# A nanobody interface on a Carboxydothermus sporulation protein

The surface covered by the binder was a largely nonpolar helix face near the target's N terminus, together with the loop leading into that helix and a neighbouring stretch from later in the chain. The target was the stage 0 sporulation protein A homolog from Carboxydothermus, possibly a single domain of it, and the binder was a nanobody.

Target sequence: MQVLVADDQPGIRMLLKIILEQMGFGVHEAKNGQEAVEKALNIRPGLIIMDMRMPYKSGDEAIAEIHSFLPQTDFIVMTAYTAPEVLERIDRKKVFEVVAKPFDVEEFKMILNKYLKEKFPWKYSFV

Starting nanobody: QVQLQESGGGLVQPGGSLRLSCTASESLRNFLFMGWYRQISGKERELVARIFGVLPGTDYSDSVKGRFTITRDNTKNTVYLQMNSLKRGDTAVYYCNAVSLYESDGPEIWGQGTQVTVSS

The predicted pose of the binder on its target:
Amino acid sequence: MQVLVADDQPGIRMLLKIILEQMGFGVHEAKNGQEAVEKALNIRPGLIIMDMRMPYKSGDEAIAEIHSFLPQTDFIVMTAYTAPEVLERIDRKKVFEVVAKPFDVEEFKMILNKYLKEKFPWKYSFV
Amino acid sequence: QVQLQESGGGLVQPGGSLRLSCTASESLRNFLFMGWYRQISGKERELVARIFGVLPGTDYSDSVKGRFTITRDNTKNTVYLQMNSLKRGDTAVYYCNAVSLYESDGPEIWGQGTQVTVSS
Repeated sequence: MQVLVADDQPGIRMLLKIILEQMGFGVHEAKNGQEAVEKALNIRPGLIIMDMRMPYKSGDEAIAEIHSFLPQTDFIVMTAYTAPEVLERIDRKKVFEVVAKPFDVEEFKMILNKYLKEKFPWKYSFV
Repeated sequence: QVQLQESGGGLVQPGGSLRLSCTASESLRNFLFMGWYRQISGKERELVARIFGVLPGTDYSDSVKGRFTITRDNTKNTVYLQMNSLKRGDTAVYYCNAVSLYESDGPEIWGQGTQVTVSS
């Protein structure tokens, strides 16, 4: 499965890449929302892990734009902004889960496992 | 501003040992990596060893495998490099390095460097 990681924090991109590759994902990276849109259109990933605050184009703007062309792509949102009014603006029809920053690595792995079991119930029964 | 405090360098004979320490001003859980690079005179800075802040695992350069051991103490926000069986070729300035998880610009942090000299 191809995953796009969109985050302007290089340490986070590298951490997520390591975790996702260990779990068998093919990983692509974007440094901002504009790059995320461009790469999503070319790669057509099944999952995007999207930071909400990025330069040039915010995560919510990128999600809306990508969804218009890739309605089957799922999103996991990462955000340092977990105030209730911010969280209620997130469209849970497009977004599988919201992850707060800073995050726990084991908790993030559990979210990914839940996603894979829901998306690919027969395939995820091994390796 | 994250700061790295290094200690432990010096002069030793071939076959000797040293332990380097690097203490961060904040939790090691805020770093992807901490570890050491070294600069041998006349050469570019090269990785020696690094340890993950939030994942298990270590990386060593081939030139130090089996001789150097990197460990961490999360309660002291400190990483240690135990350098055994030192050779003249290990003579260098050793720089503590960390890679921050939550920094958008300039995620790498460097110590001031400490001299390690292996000489008879």

All structures and outcomes were computed, not measured, with each mutation judged from a predicted interface. Residues are numbered sequentially along each chain, without an antibody numbering scheme.

In the starting model, the binder's CDR1 and CDR2 loops lay against target M14, L15, I18 and V105. Its CDR3 covered the beginning of the helix, P10 to I12, and reached target loop residues D8, Q9 and P102. Each candidate was made from, and compared with, the running best, initially the starting nanobody.

## CDR3 and the beginning of the target helix

The first candidate combined L101->W with S104->M and was predicted to associate with the target far less readily than the running best. Binder L101 had rested on target G11, I12 and L15, while binder S104 had hydrogen-bonded to target D8. The variant could not be placed with confidence. Tryptophan may have been too bulky, and methionine lacks serine's hydroxyl, but the two effects could not be separated.

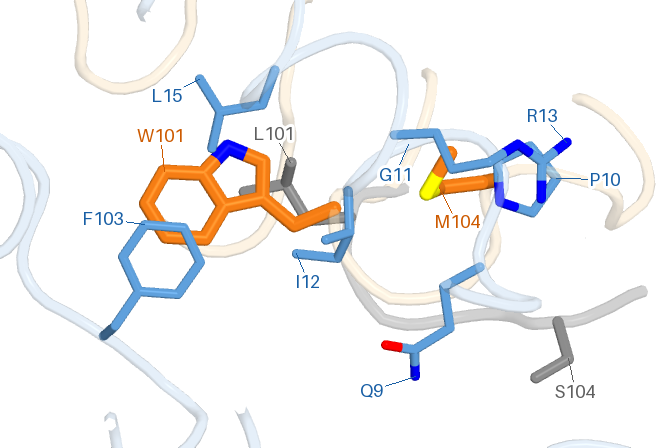
L101->W and S104->M are laid onto the earlier pose near target G11, I12 and L15, with old side chains gray, new ones orange and target residues blue. Here and below, any dashes link polar atoms that lie close in one sampled model; the text follows the consensus of the predictions, so the two can differ.

With N30->D and L101->I, the predicted affinity was much lower, and no reliable pose emerged. Binder N30, in CDR1, had made no lasting contact with the target. Isoleucine keeps leucine's size but branches closer to the backbone, which may have spoiled the fit against target G11, I12 and L15. An indirect effect of the new charge at position 30 also remained possible.

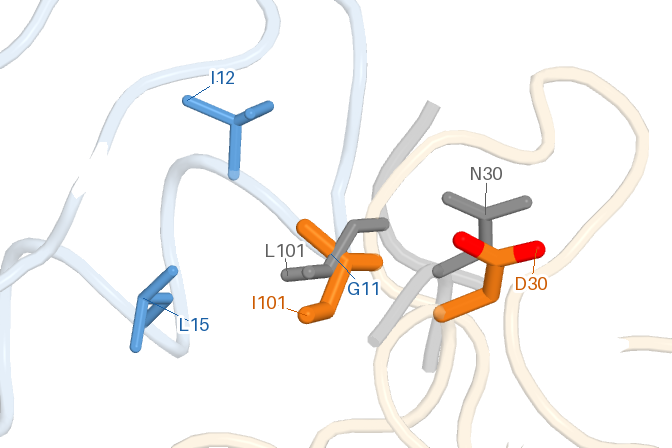
L101->I and N30->D are shown with target G11, I12 and L15.

For this binder, Y102->I alone severely hindered modelled binding. The tyrosine had lain against target I12 and P102 and formed a hydrogen bond to target Q9 through its own backbone. Isoleucine retains that backbone, yet the complex became uncertain. Nonpolar character was apparently not enough, and the reach of the flat ring probably mattered.

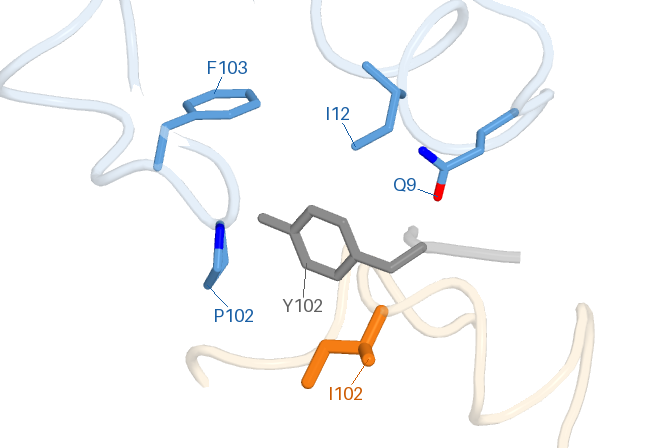
Y102->I is shown with target Q9, I12, P102 and F103.

Mutating E103->Y and S104->L together left the expected affinity far lower, with no dependable binding geometry. Binder E103 had only grazed target Q9 and P10, whereas S104 had both touched and hydrogen-bonded to D8. Placing leucine beside that aspartate would remove a polar partner, a plausible cost, although the added tyrosine could also have been responsible.

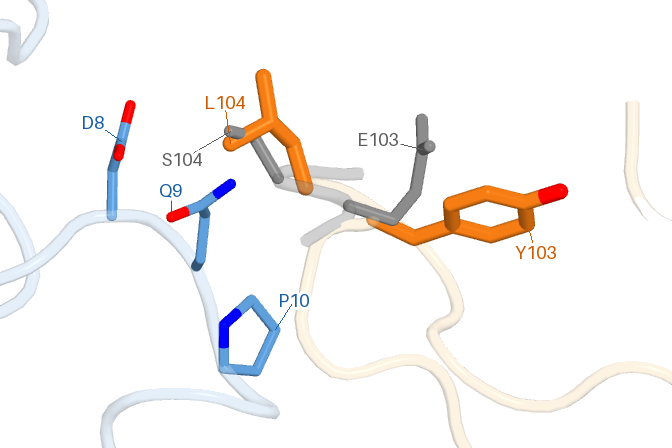
S104->L and E103->Y are shown with target D8, Q9 and P10.

According to the prediction, the variant carrying S100->T and Y102->N bound much worse than the running best. Binder S100 had been at the margin of target G11, and Y102 had spanned I12 and P102. No convincing pose was found. Asparagine could hardly replace the ring's broad surface, which agreed with the isoleucine result, though the threonine may have contributed.

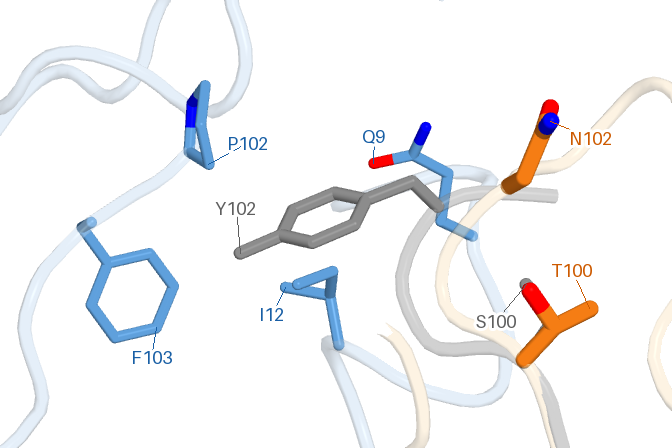
Y102->N and S100->T are laid onto the earlier pose beside target Q9, I12, P102 and F103.

## The helix face around target G11 and L15

The next candidate paired L32->F in CDR1 with L55->H in CDR2, and its computed association was far weaker. Binder L32 had covered target M14 and L15, and L55 had covered L15, I18 and V105. The variant's position could not be established. Both flexible aliphatic side chains had become rigid rings, one of them polar, and either may have fitted this hydrophobic patch poorly.

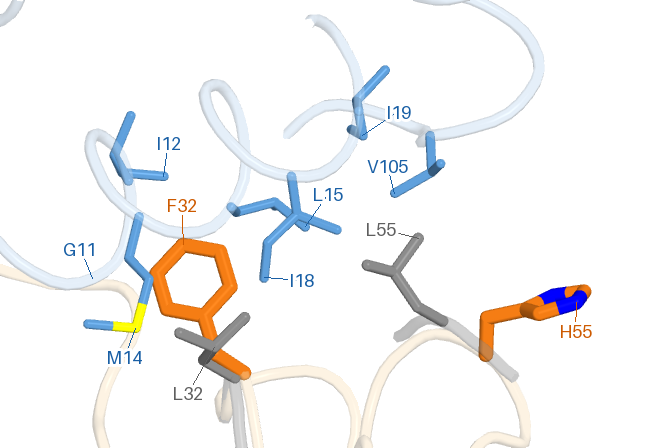
L55->H and L32->F are laid onto the earlier pose near target M14, L15, I18 and V105.

Affinity was also predicted to be much lower after L101->F and S104->D, again without a trustworthy pose. Phenylalanine brought a wider side chain to the leucine's site on target G11, I12 and L15. Aspartate replaced the binder's hydrogen-bonding serine with a negative charge next to target D8. Crowding and charge repulsion were both reasonable explanations.

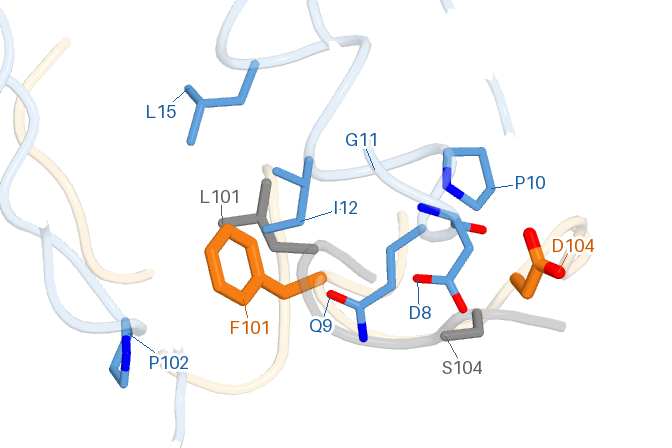
L101->F and S104->D are shown with target D8, G11, I12 and L15.

The single mutation S100->P greatly hindered predicted binding and left the complex ill-defined. The serine had scarcely reached target G11, so lost contact did not explain so large an effect. Proline restricts the backbone and removes its amide hydrogen, and it may have distorted CDR3 immediately before binder L101 and Y102.

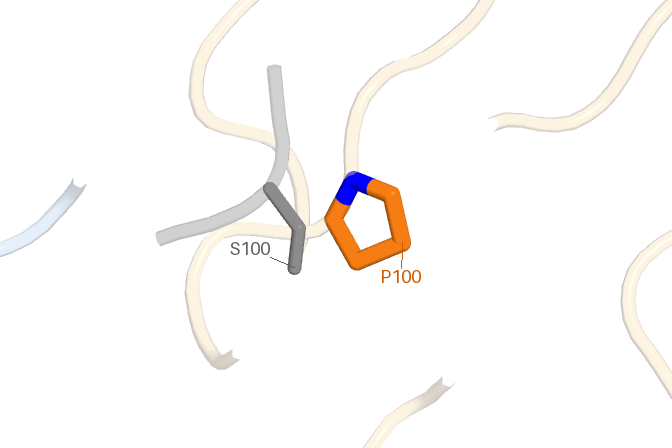
S100->P is shown, with no target residue near enough to be drawn.

On its own, L101->N left the modelled affinity far lower, and the binder had no well-supported placement. Asparagine is close to leucine in size and branching, but its amide is polar. The site formed by target G11, I12 and L15 therefore seemed to need a hydrophobic partner, while the earlier paired mutations hinted that shape mattered as well.

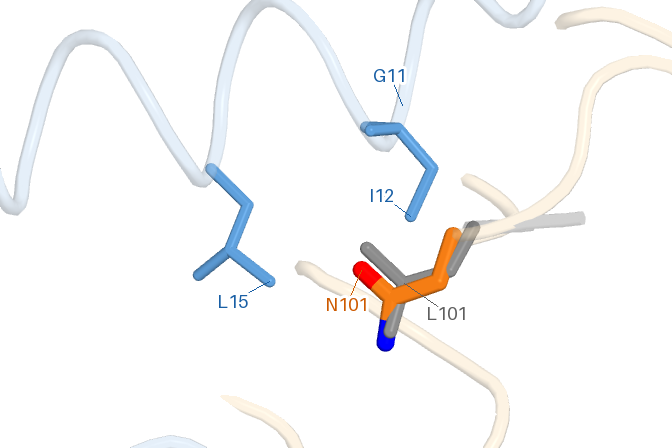
L101->N is laid onto the earlier pose beside target G11, I12 and L15.

## CDR1, CDR2 and the edge near target I18

The F52->I variant was predicted to bind worse than the running best. Binder F52, in CDR2, had leaned on target I18, whereas the shorter isoleucine made no steady contact. Binder L55 also lost its contact with I18, suggesting that the phenylalanine helped to position the surrounding loop.

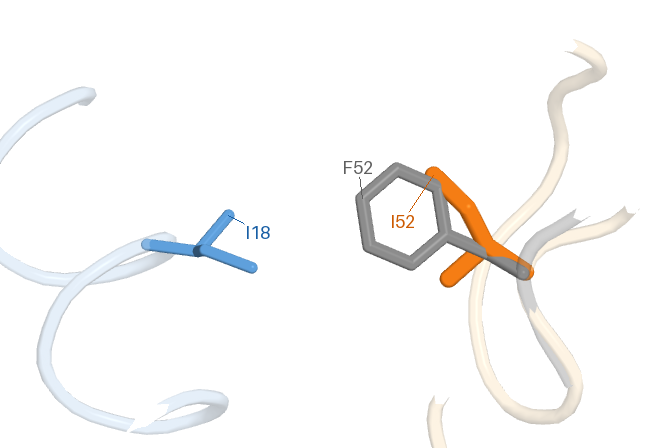
F52->I is shown with target I18.

With R29->S, the binder was expected to associate about as readily as the running best. Neither the arginine nor the serine at this CDR1 position engaged the target consistently, which probably explained why removing a long, charged side chain mattered so little. The mutation was not retained.

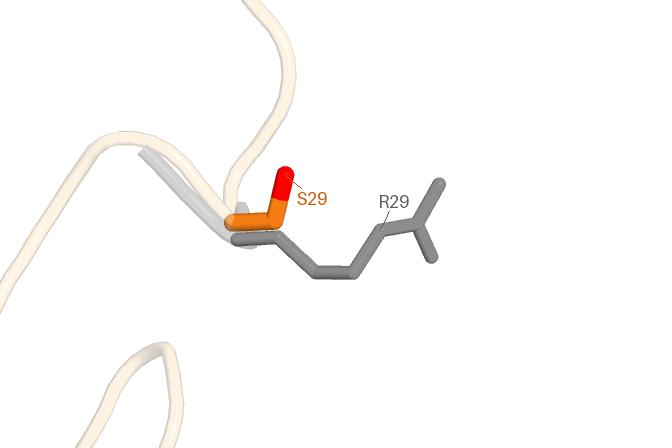
R29->S is shown, with no target residue within drawing range.

After G53->L, the computed affinity was higher, and this variant became the running best. Neither glycine nor leucine at this CDR2 position held a contact with the target, and binder F52 now only brushed target I18. The contacts thus did not explain the gain. Replacing a flexible glycine may have steadied the loop, but this was conjecture.

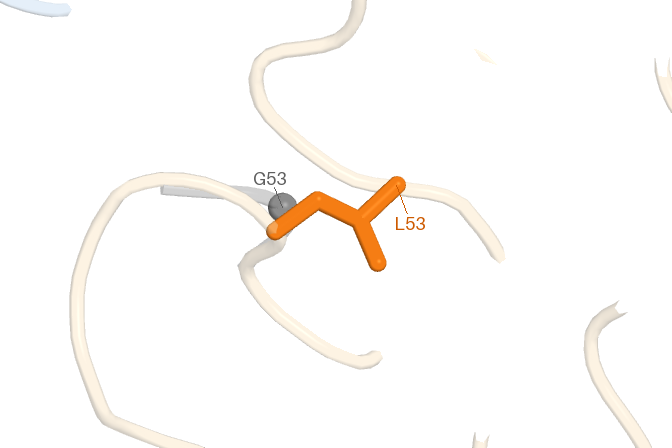
G53->L is shown, with no target residue close enough to appear.

In this new background, F52->L with E103->S hindered predicted binding. Leucine lost the phenylalanine's remaining light contact with target I18, while serine skimmed target Q9 and P10 much as glutamate had. Binder S104 also stopped packing against target D8. The result was consistent with a preference for phenylalanine at position 52, but a shift in CDR3 could equally have contributed.

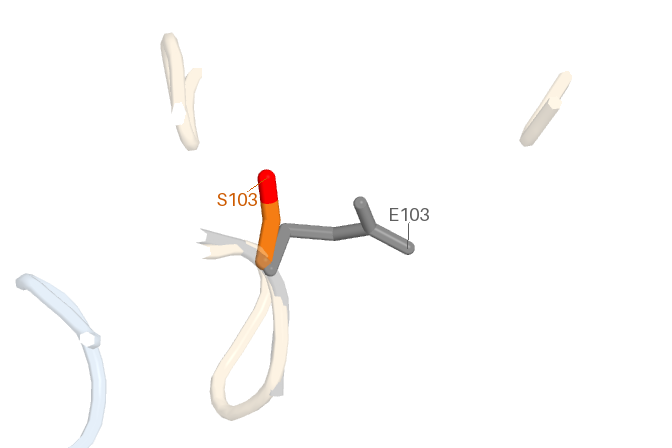
E103->S is shown, with no nearby target residue to draw.

The combination of L55->F and L101->Y left the expected affinity much lower and gave no credible pose. In the running best, binder L55 lay on target L15, I18 and V105. Binder L101 lay on G11, I12 and L15, with a hydrogen bond between its backbone and that of I12. Larger rings may have prevented this close approach, although neither mutation was tested alone.

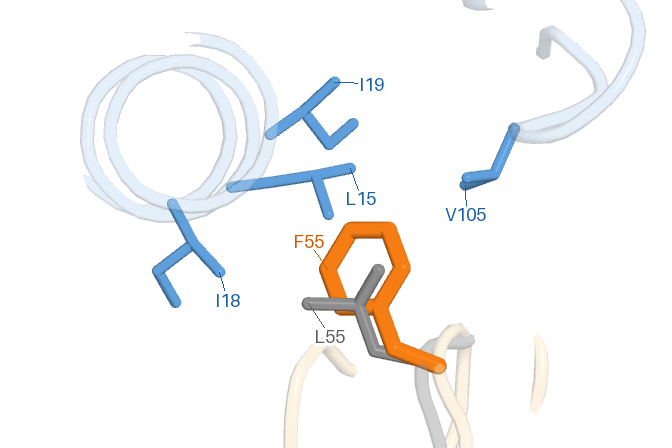
L55->F is laid onto the earlier pose beside target L15, I18, I19 and V105.

## CDR3 across target P10, M14 and the adjoining loops

According to the prediction, V99->F with S100->A bound better than the running best, and both mutations were carried forward alongside G53->L. Binder V99 had barely reached target G11 and M14, but phenylalanine packed against P10, G11 and M14. Alanine, like serine, only grazed G11. Binder Y102 also gained a hydrogen bond to the backbone of target F103. Because glycine has no side chain, G11 plausibly left room for a ring to lie against the helix, though the alanine's share in the gain was unknown.

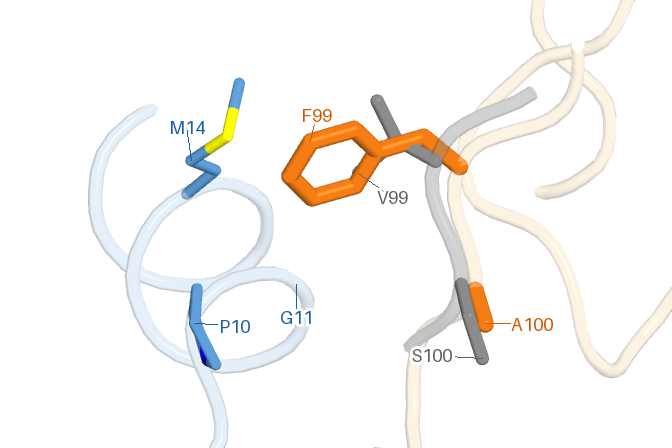
V99->F and S100->A are shown with target P10, G11 and M14.

The candidate bearing F99->M and L101->V was predicted to associate far less readily than this new running best. Methionine kept contact with target G11 but lost P10 and M14. Valine touched target I12 and formed a backbone hydrogen bond with it, but no longer covered G11 or L15. Binder Y102 and S104 also lost their packing on target Q9 and D8, respectively. Both replacements were hydrophobic, so reduced coverage of the helix seemed the likely cause.

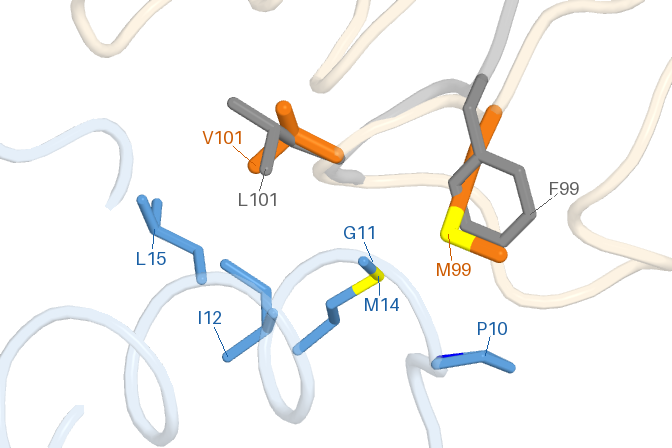
L101->V and F99->M are shown with target P10, G11, I12, M14 and L15.

With Y102->V and E103->Y, the modelled affinity was much lower, and the binding arrangement was unresolved. Binder Y102 had by then packed on target Q9, I12, K101 and P102 and hydrogen-bonded to Q9 and the F103 backbone, whereas binder E103 remained peripheral. Valine offered neither the ring nor its hydroxyl, and a tyrosine one position along did not make up for them. That second mutation may have carried its own cost.

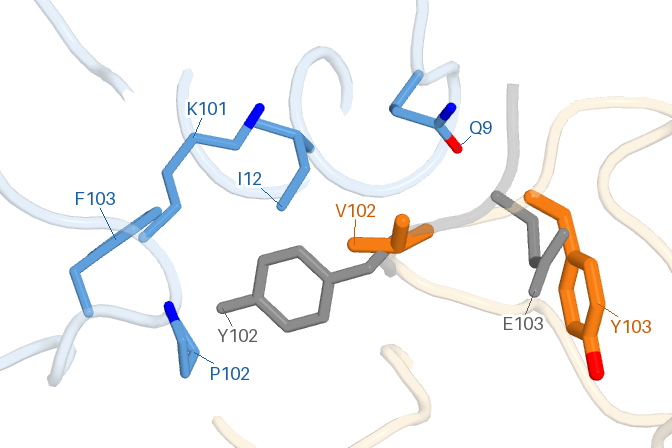
Y102->V and E103->Y are shown with target Q9, I12, K101, P102 and F103.

## The resulting interface

The best design overall carried G53->L, V99->F and S100->A. Its interface was predicted with confidence, and its computed binding was far better than that of the starting nanobody.

Final nanobody: QVQLQESGGGLVQPGGSLRLSCTASESLRNFLFMGWYRQISGKERELVARIFLVLPGTDYSDSVKGRFTITRDNTKNTVYLQMNSLKRGDTAVYYCNAFALYESDGPEIWGQGTQVTVSS

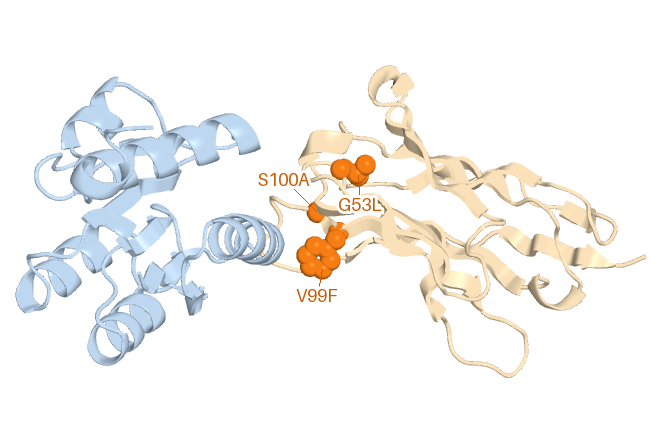
The whole final complex is shown with the target pale blue, the binder pale orange and the side chains that differ from the start as orange spheres.

The predictions favored closely fitted hydrophobic coverage of the target helix, centred on CDR3. This meant leucine at binder position 101 against target G11, I12 and L15, and phenylalanine at 99, introduced with alanine at 100, across P10, G11 and M14. At the polar border, they favored tyrosine at 102 to bridge the helix and the target's K101 to F103 loop, and serine at 104 beside D8, although that serine was never changed alone. Binder L32, V54 and L55 completed the cover around target L15, and binder P107 rested on P10. In CDR2, phenylalanine at 52 and leucine at 53 were preferred despite little direct contact in the final model.

The clearest changes to avoid, each predicted to be damaging on its own, were asparagine at 101, isoleucine at 102 or 52, and proline at 100. Paired mutations further argued against rings at 32, 55 and 101, other aliphatic shapes at 101, tyrosine at 103, and bulky nonpolar or acidic residues facing target D8.